Mutational analysis of a minibinder against a bacterial response regulator

The target is a two-component system response regulator from the Bacteroidota/Chlorobiota group, possibly a single domain of it.

Target sequence: MKPGSRILIVDDNDDFRFMLATALQNHGYLVTEAADGEEALTKLKTTNNDMAIVDLDMPKLNGLALSKKVKDAAPDFPIIMVTGYAQFYSAAEILSVGVDAFLQKPVPMEKLLDVINRM

Starting minibinder: SRIFYFPDDEALINFLEQLLSEEPVVPEGYSPLRKYIIEEQKPELSPESWERVKKILGEYDEKIKEALKKAQ

A model of the two together, with the target as the first chain:
Amino acid sequence: MKPGSRILIVDDNDDFRFMLATALQNHGYLVTEAADGEEALTKLKTTNNDMAIVDLDMPKLNGLALSKKVKDAAPDFPIIMVTGYAQFYSAAEILSVGVDAFLQKPVPMEKLLDVINRM
Amino acid sequence: SRIFYFPDDEALINFLEQLLSEEPVVPEGYSPLRKYIIEEQKPELSPESWERVKKILGEYDEKIKEALKKAQ
Repeated sequence: MKPGSRILIVDDNDDFRFMLATALQNHGYLVTEAADGEEALTKLKTTNNDMAIVDLDMPKLNGLALSKKVKDAAPDFPIIMVTGYAQFYSAAEILSVGVDAFLQKPVPMEKLLDVINRM
Repeated sequence: SRIFYFPDDEALINFLEQLLSEEPVVPEGYSPLRKYIIEEQKPELSPESWERVKKILGEYDEKIKEALKKAQ
């Protein structure tokens, strides 16, 4: 992703989401935020986003289910999937969603920015 | 899935062991994961962790080969 691209951040942790949005904005990205999977689907319909960073560990529509819905509708839309609790999900299911990146927490900001730049 | 990140050797090994324990339908993302491990992660692994990872990858590859033979 080049600077000026719009990144959707989907994470139910308000403090972490704010910190990540600030860091991405400081690196020249436009940011759209969602606190859960349903809000994320609404934002994807109402705002042009170039990619998404999706936390798996959310209430309601979890990030794995969200990522499946998005990839089914738009297979080429870049998704970075992030989790601190990989053991709670099927490894085969994670691999089969076809997301562009899968990152286990903790993820250094420098690594996340490198992954975004490779999208 | 083309890019992966595991914060340490045990995180990668645990994910691979979990994958090995699941029934082997040929997962669409296994080949990219295997490529990532060989090309990018291997230099970062301890020698002991690499031996464990290599064994798991070999076991999974054999399960996939047997599953493909039965499907044909």

All structures and binding effects described here are computational predictions, and none is an experimental measurement.

Step 1. Leu19→Phe + Leu33→Glu ranks far worse than the starting design, which remains the current lead. Both binder leucines, on helices 1 and 2 respectively, originally rest against target Leu95, and Leu19 also meets target Ala91 and Ala92. The mutant cannot be placed on the target with confidence. Extra bulk or a carboxylate could each disrupt this hydrophobic patch, and their effects cannot be separated.

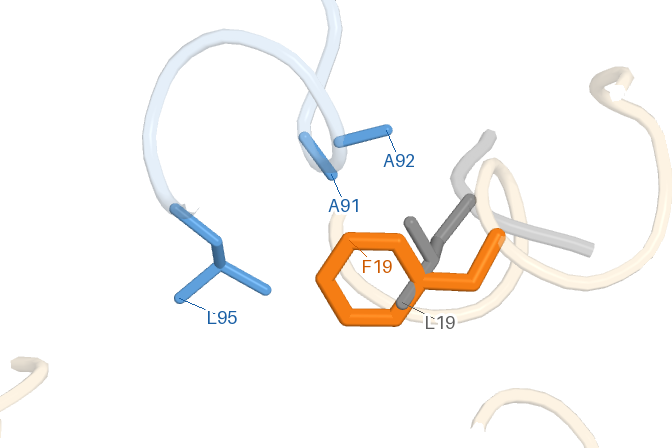
Leu19→Phe beside target Ala91, Ala92 and Leu95, with the old side chain gray, the new one orange and target residues blue. Dashes in these pictures mark polar contacts in a single prediction; only those that persist from model to model count as bonds in the text.

Step 2. Gln18→Lys, on helix 1, is predicted to boost binding and is carried forward. The glutamine hydrogen-bonds to the backbone of target Tyr89 and touches Ala91; lysine gives up that bond and lies against target Gln87 and Ala91. Binder Glu22 and Val25 also gain packing against target Ala92, so a closer local fit may outweigh the lost bond.

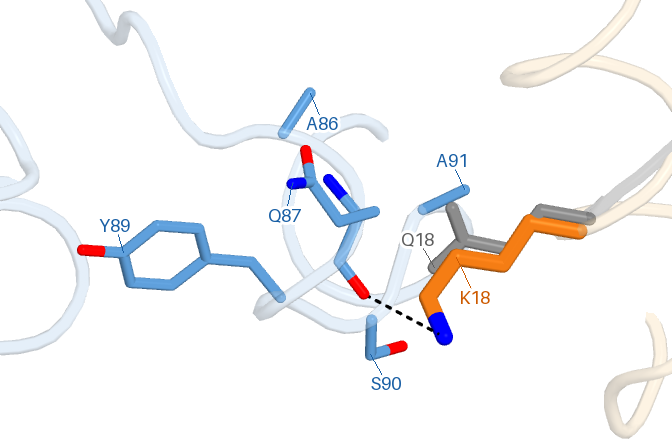
Gln18→Lys with target Gln87, Tyr89 and Ala91.

Step 3. Lys42→Arg leaves predicted affinity about the same and is not kept. Neither side chain at this helix 2 position engages the target steadily, and the positive charge is conserved.

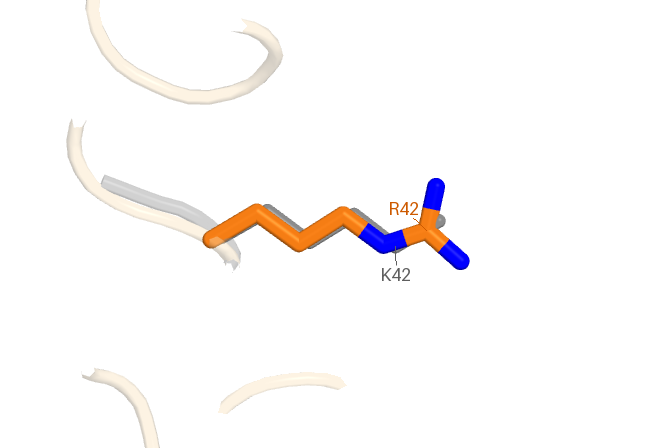
Lys42→Arg, with no target residue near enough to be drawn.

Step 4. With Glu22→Ala, predicted affinity is lower, and the current lead stands. This loop glutamate hydrogen-bonds to target Ser90 and to the backbone of Ala91 and Ala92, whereas alanine only grazes Ala92. These target alanines begin a helix, where exposed backbone NH groups suit a carboxylate. Losing this cap probably explains the decline, which new contacts elsewhere do not offset.

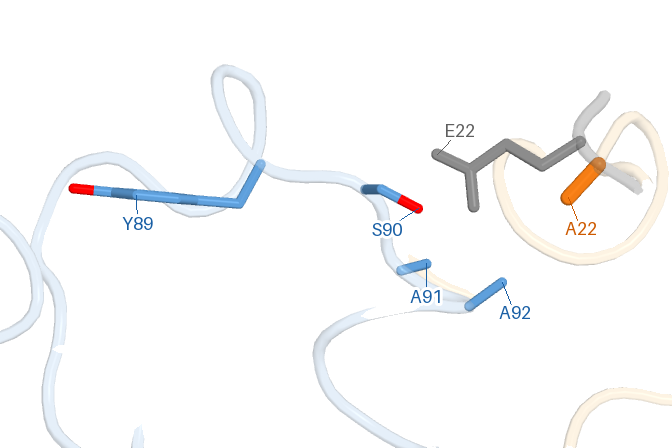
Glu22→Ala near target Ser90, Ala91 and Ala92.

Step 5. Arg2→Ile ranks level with the current lead and is set aside. Just ahead of the binder's strand, arginine bonds to the backbone of target Leu95 and lies along Gly98, Val99 and Asp100. Isoleucine contacts target Ala101 instead, suggesting either an even trade or contacts of little weight.

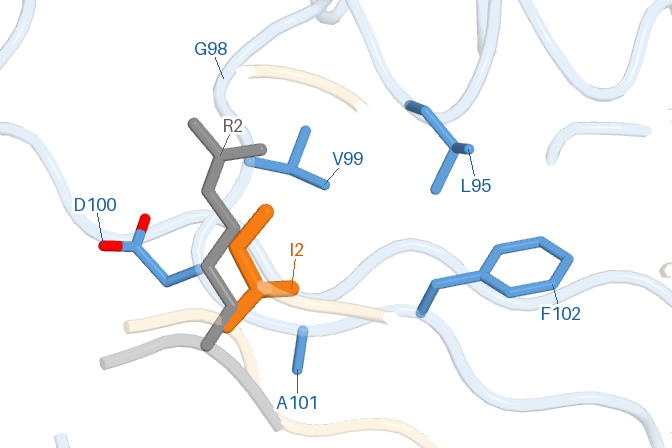
Arg2→Ile with target Leu95 and Gly98 through Phe102.

Step 6. Ala11→Ser has little predicted effect on binding and is not adopted. Either residue at this helix 1 site merely brushes target Gln104. A salt bridge forms between binder Glu40 and target Arg118, without evident benefit.

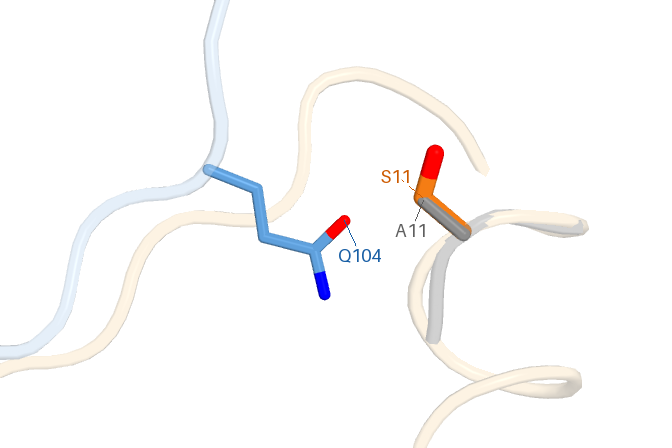
Ala11→Ser next to target Gln104.

Step 7. Tyr5→Phe + Glu22→Gln is predicted to diminish binding, and both mutations are dropped. On the binder's strand, phenylalanine preserves the tyrosine's backbone bonds to target Phe102 and Gln104 and its packing against Leu103, Val107, Pro108 and Lys111. Binder Gln22 still bonds to target Ser90 and the Ala92 backbone, but loses the Ala91 bond and the glutamate's packing. A neutral, less complete cap is the likelier cause, although loss of the tyrosine hydroxyl may contribute.

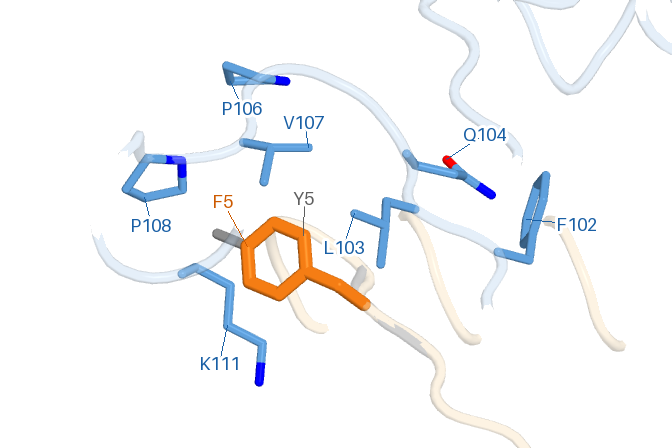
Tyr5→Phe among target Leu103, Val107, Pro108 and Lys111.

Step 8. Val25→Ile + Pro32→Asn ranks better and becomes the current lead. In the binder's loop, Val25 touches target Ala92, while Ile25 has no stable contact; neighboring Val26 now settles against target Ala92 and Leu95. Position 32, on helix 2, makes no steady contact in either form. Binder Glu40 gains its bridge to target Arg118, while binder Arg2, Phe6 and Lys18 lose contacts with target Leu95, Phe102 and Gln87 respectively. A loop rearrangement that better covers the hydrophobic patch is plausible, but neither mutation can be credited alone.

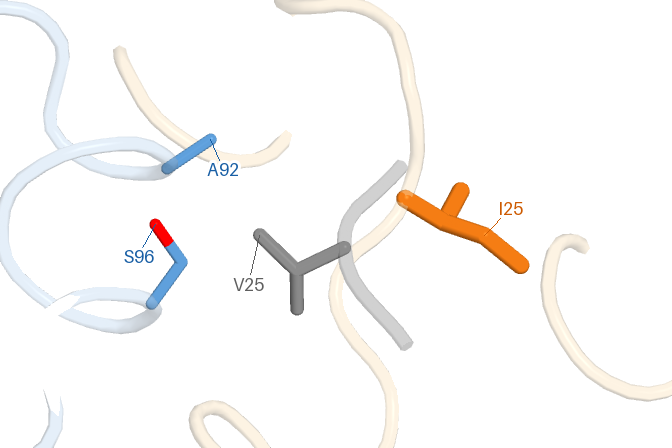
Val25→Ile near target Ala92 and Ser96.

Step 9. After Tyr30→Phe, the ranking is essentially unchanged, and tyrosine stays. Both rings, on helix 2, only skim target Leu95, so the hydroxyl appears to matter little.

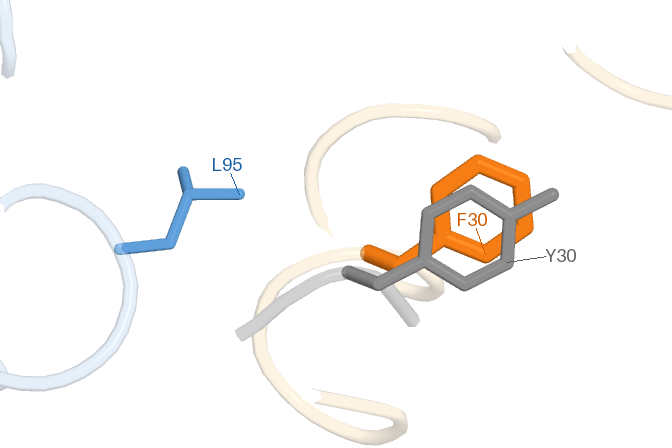
Tyr30→Phe beside target Leu95.

Step 10. Pro24→Arg is predicted neither to boost nor to diminish binding appreciably, and is not retained. The loop proline hardly reaches target Ala92, whereas arginine packs against it and hydrogen-bonds to target Ser96. Binder Lys18 also regains target Gln87 and Ala91. The cost of ordering a flexible side chain may cancel these gains.

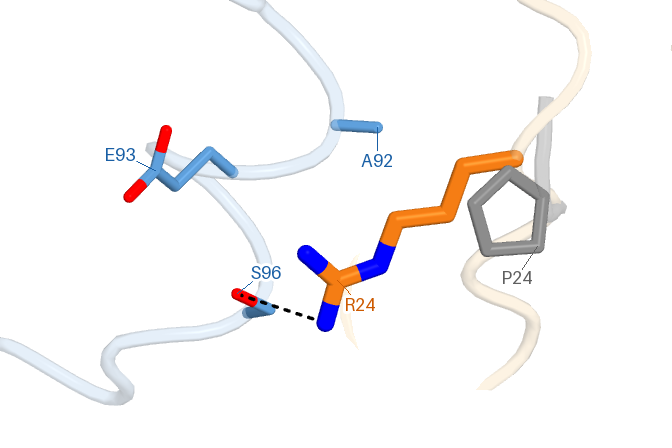
Pro24→Arg with target Ala92, Glu93 and Ser96.

Step 11. For Glu22→Phe + Leu33→Tyr, predicted affinity is much lower, and the pair is discarded. Binder Phe22 cannot form the capping bonds and has no lasting target contact. Binder Tyr33 still meets target Leu95, as the leucine does, but binder Phe15 and Val26 lose that contact, and Val26 also leaves target Ala92. Losing the cap together with hydrophobic packing may explain the size of the drop, though the tyrosine's share is unknown.

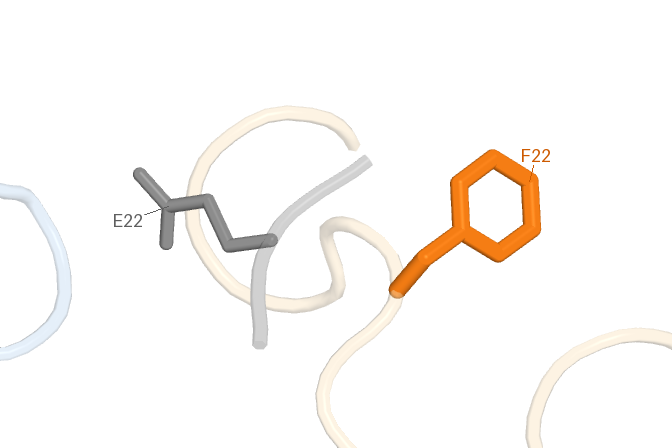
Glu22→Phe, with the old binder laid onto the new pose and no target residue close enough to be drawn.

Step 12. Ile38→Leu ranks about the same, leaving the current lead in place. This exchange of isomers on helix 2 involves no persistent target contact before or after.

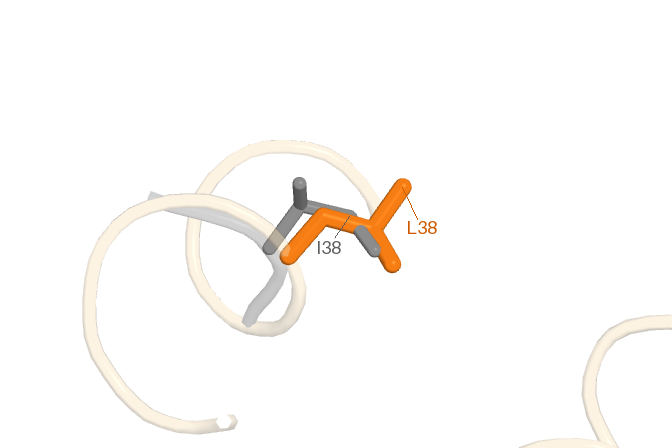
Ile38→Leu, with no target residue within drawing range.

Step 13. Glu40→Tyr makes little difference to predicted affinity and is not carried forward. Helix 2 loses its salt bridge to target Arg118, and the tyrosine finds no stable partner, while binder Lys18 regains target Gln87. The bridge seems dispensable, as is common for charge pairs exposed to water.

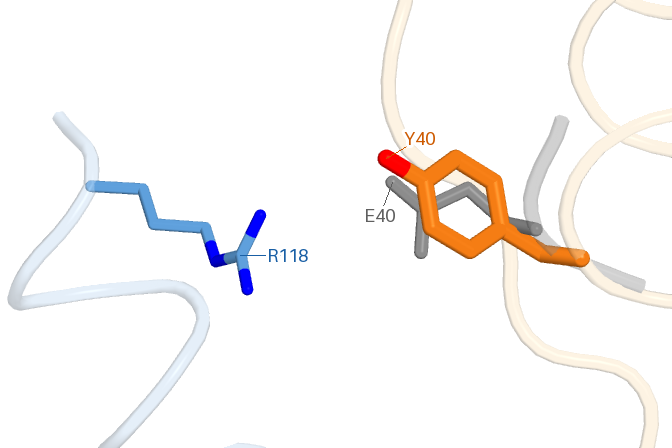
Glu40→Tyr near target Arg118.

Step 14. Pro24→Arg + Asp61→Glu ranks alongside the current lead and does not replace it. Binder Arg24 again reaches target Ala92 and Ser96, with the same Lys18 contacts as in step 10. Position 61, on helix 3, stays acidic and without a steady target contact.

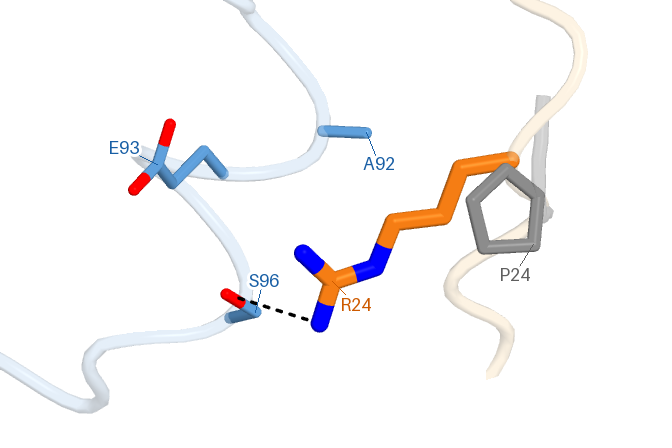
Pro24→Arg in the step 14 variant, with target Ala92, Glu93 and Ser96.

Step 15. Pro24→Arg + Ser31→Arg leaves predicted binding much as it is, and neither mutation is kept. The binder's Arg24 and Lys18 contacts recur, while neither serine nor arginine at position 31, on helix 2, holds a target contact. Additional contacts again fail to produce a better rank.

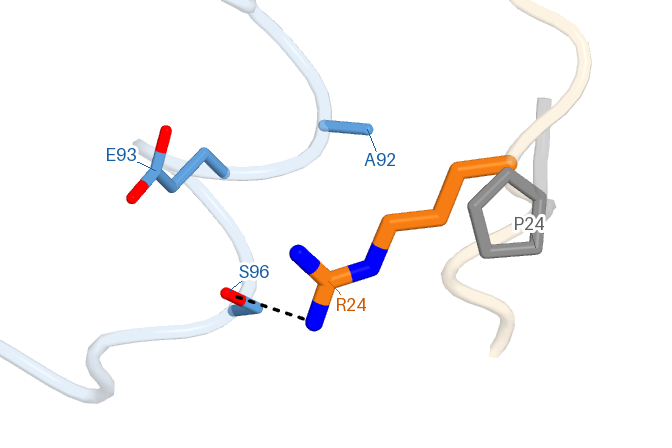
Pro24→Arg in the step 15 variant, beside target Ala92, Glu93 and Ser96.

Step 16. Glu22→His ranks worse, so glutamate is retained. Histidine keeps none of the bonds to target Ser90, Ala91 and Ala92. Binder Glu23 now touches target Ser90 and Ala91 and bonds to the Ala91 backbone, apparently only a partial substitute for the original cap.

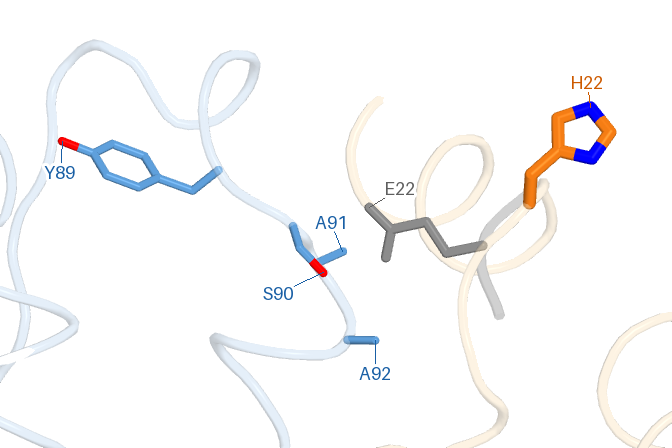
Glu22→His near target Ser90, Ala91 and Ala92.

The best design overall is that of step 8, carrying Gln18→Lys + Val25→Ile + Pro32→Asn. It ranks far better than the start, and its interface is predicted with confidence.

Final sequence: SRIFYFPDDEALINFLEKLLSEEPIVPEGYSNLRKYIIEEQKPELSPESWERVKKILGEYDEKIKEALKKAQ

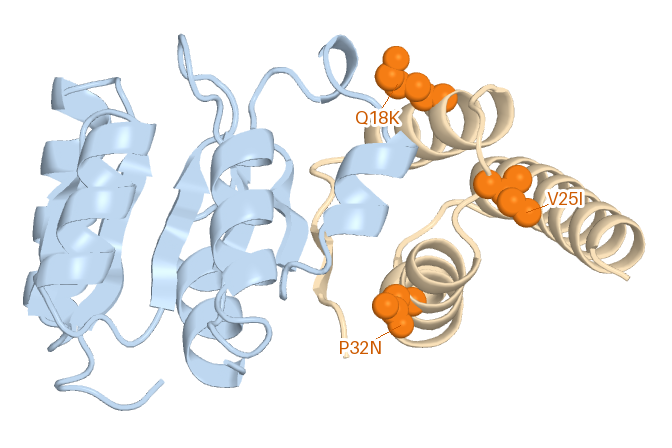
The final complex, with the target pale blue, the binder pale orange and side chains that differ from the start as orange spheres.

The predictions favor a binder that pairs a strand with the target's sheet. Binder Ile3 and Tyr5 make backbone bonds to target Asp100, Phe102 and Gln104, while the aliphatic and aromatic side chains from Ile3 to Pro7 cover the adjoining surface. The case for this segment rests on its modelled contacts, since it is scarcely varied.

They also favor hydrophobic cover over target Ala91, Ala92 and Leu95, supplied by binder Phe15, Leu19, Val26 and Leu33, and a glutamate at binder position 22 to cap the target helix after Ser90. Glu22 is the best-supported preference, because every variant lacking it ranks worse. Lys18 and the Ile25 and Asn32 pair are worth keeping, although their predicted benefit may be indirect.

The changes to avoid are replacing Glu22 and, on the evidence of paired mutations only, introducing bulk or charge at Leu19 and Leu33. Little predicted affinity appears to come from the bridge to target Arg118, an added bond to target Ser96, or conservative exchanges away from the interface.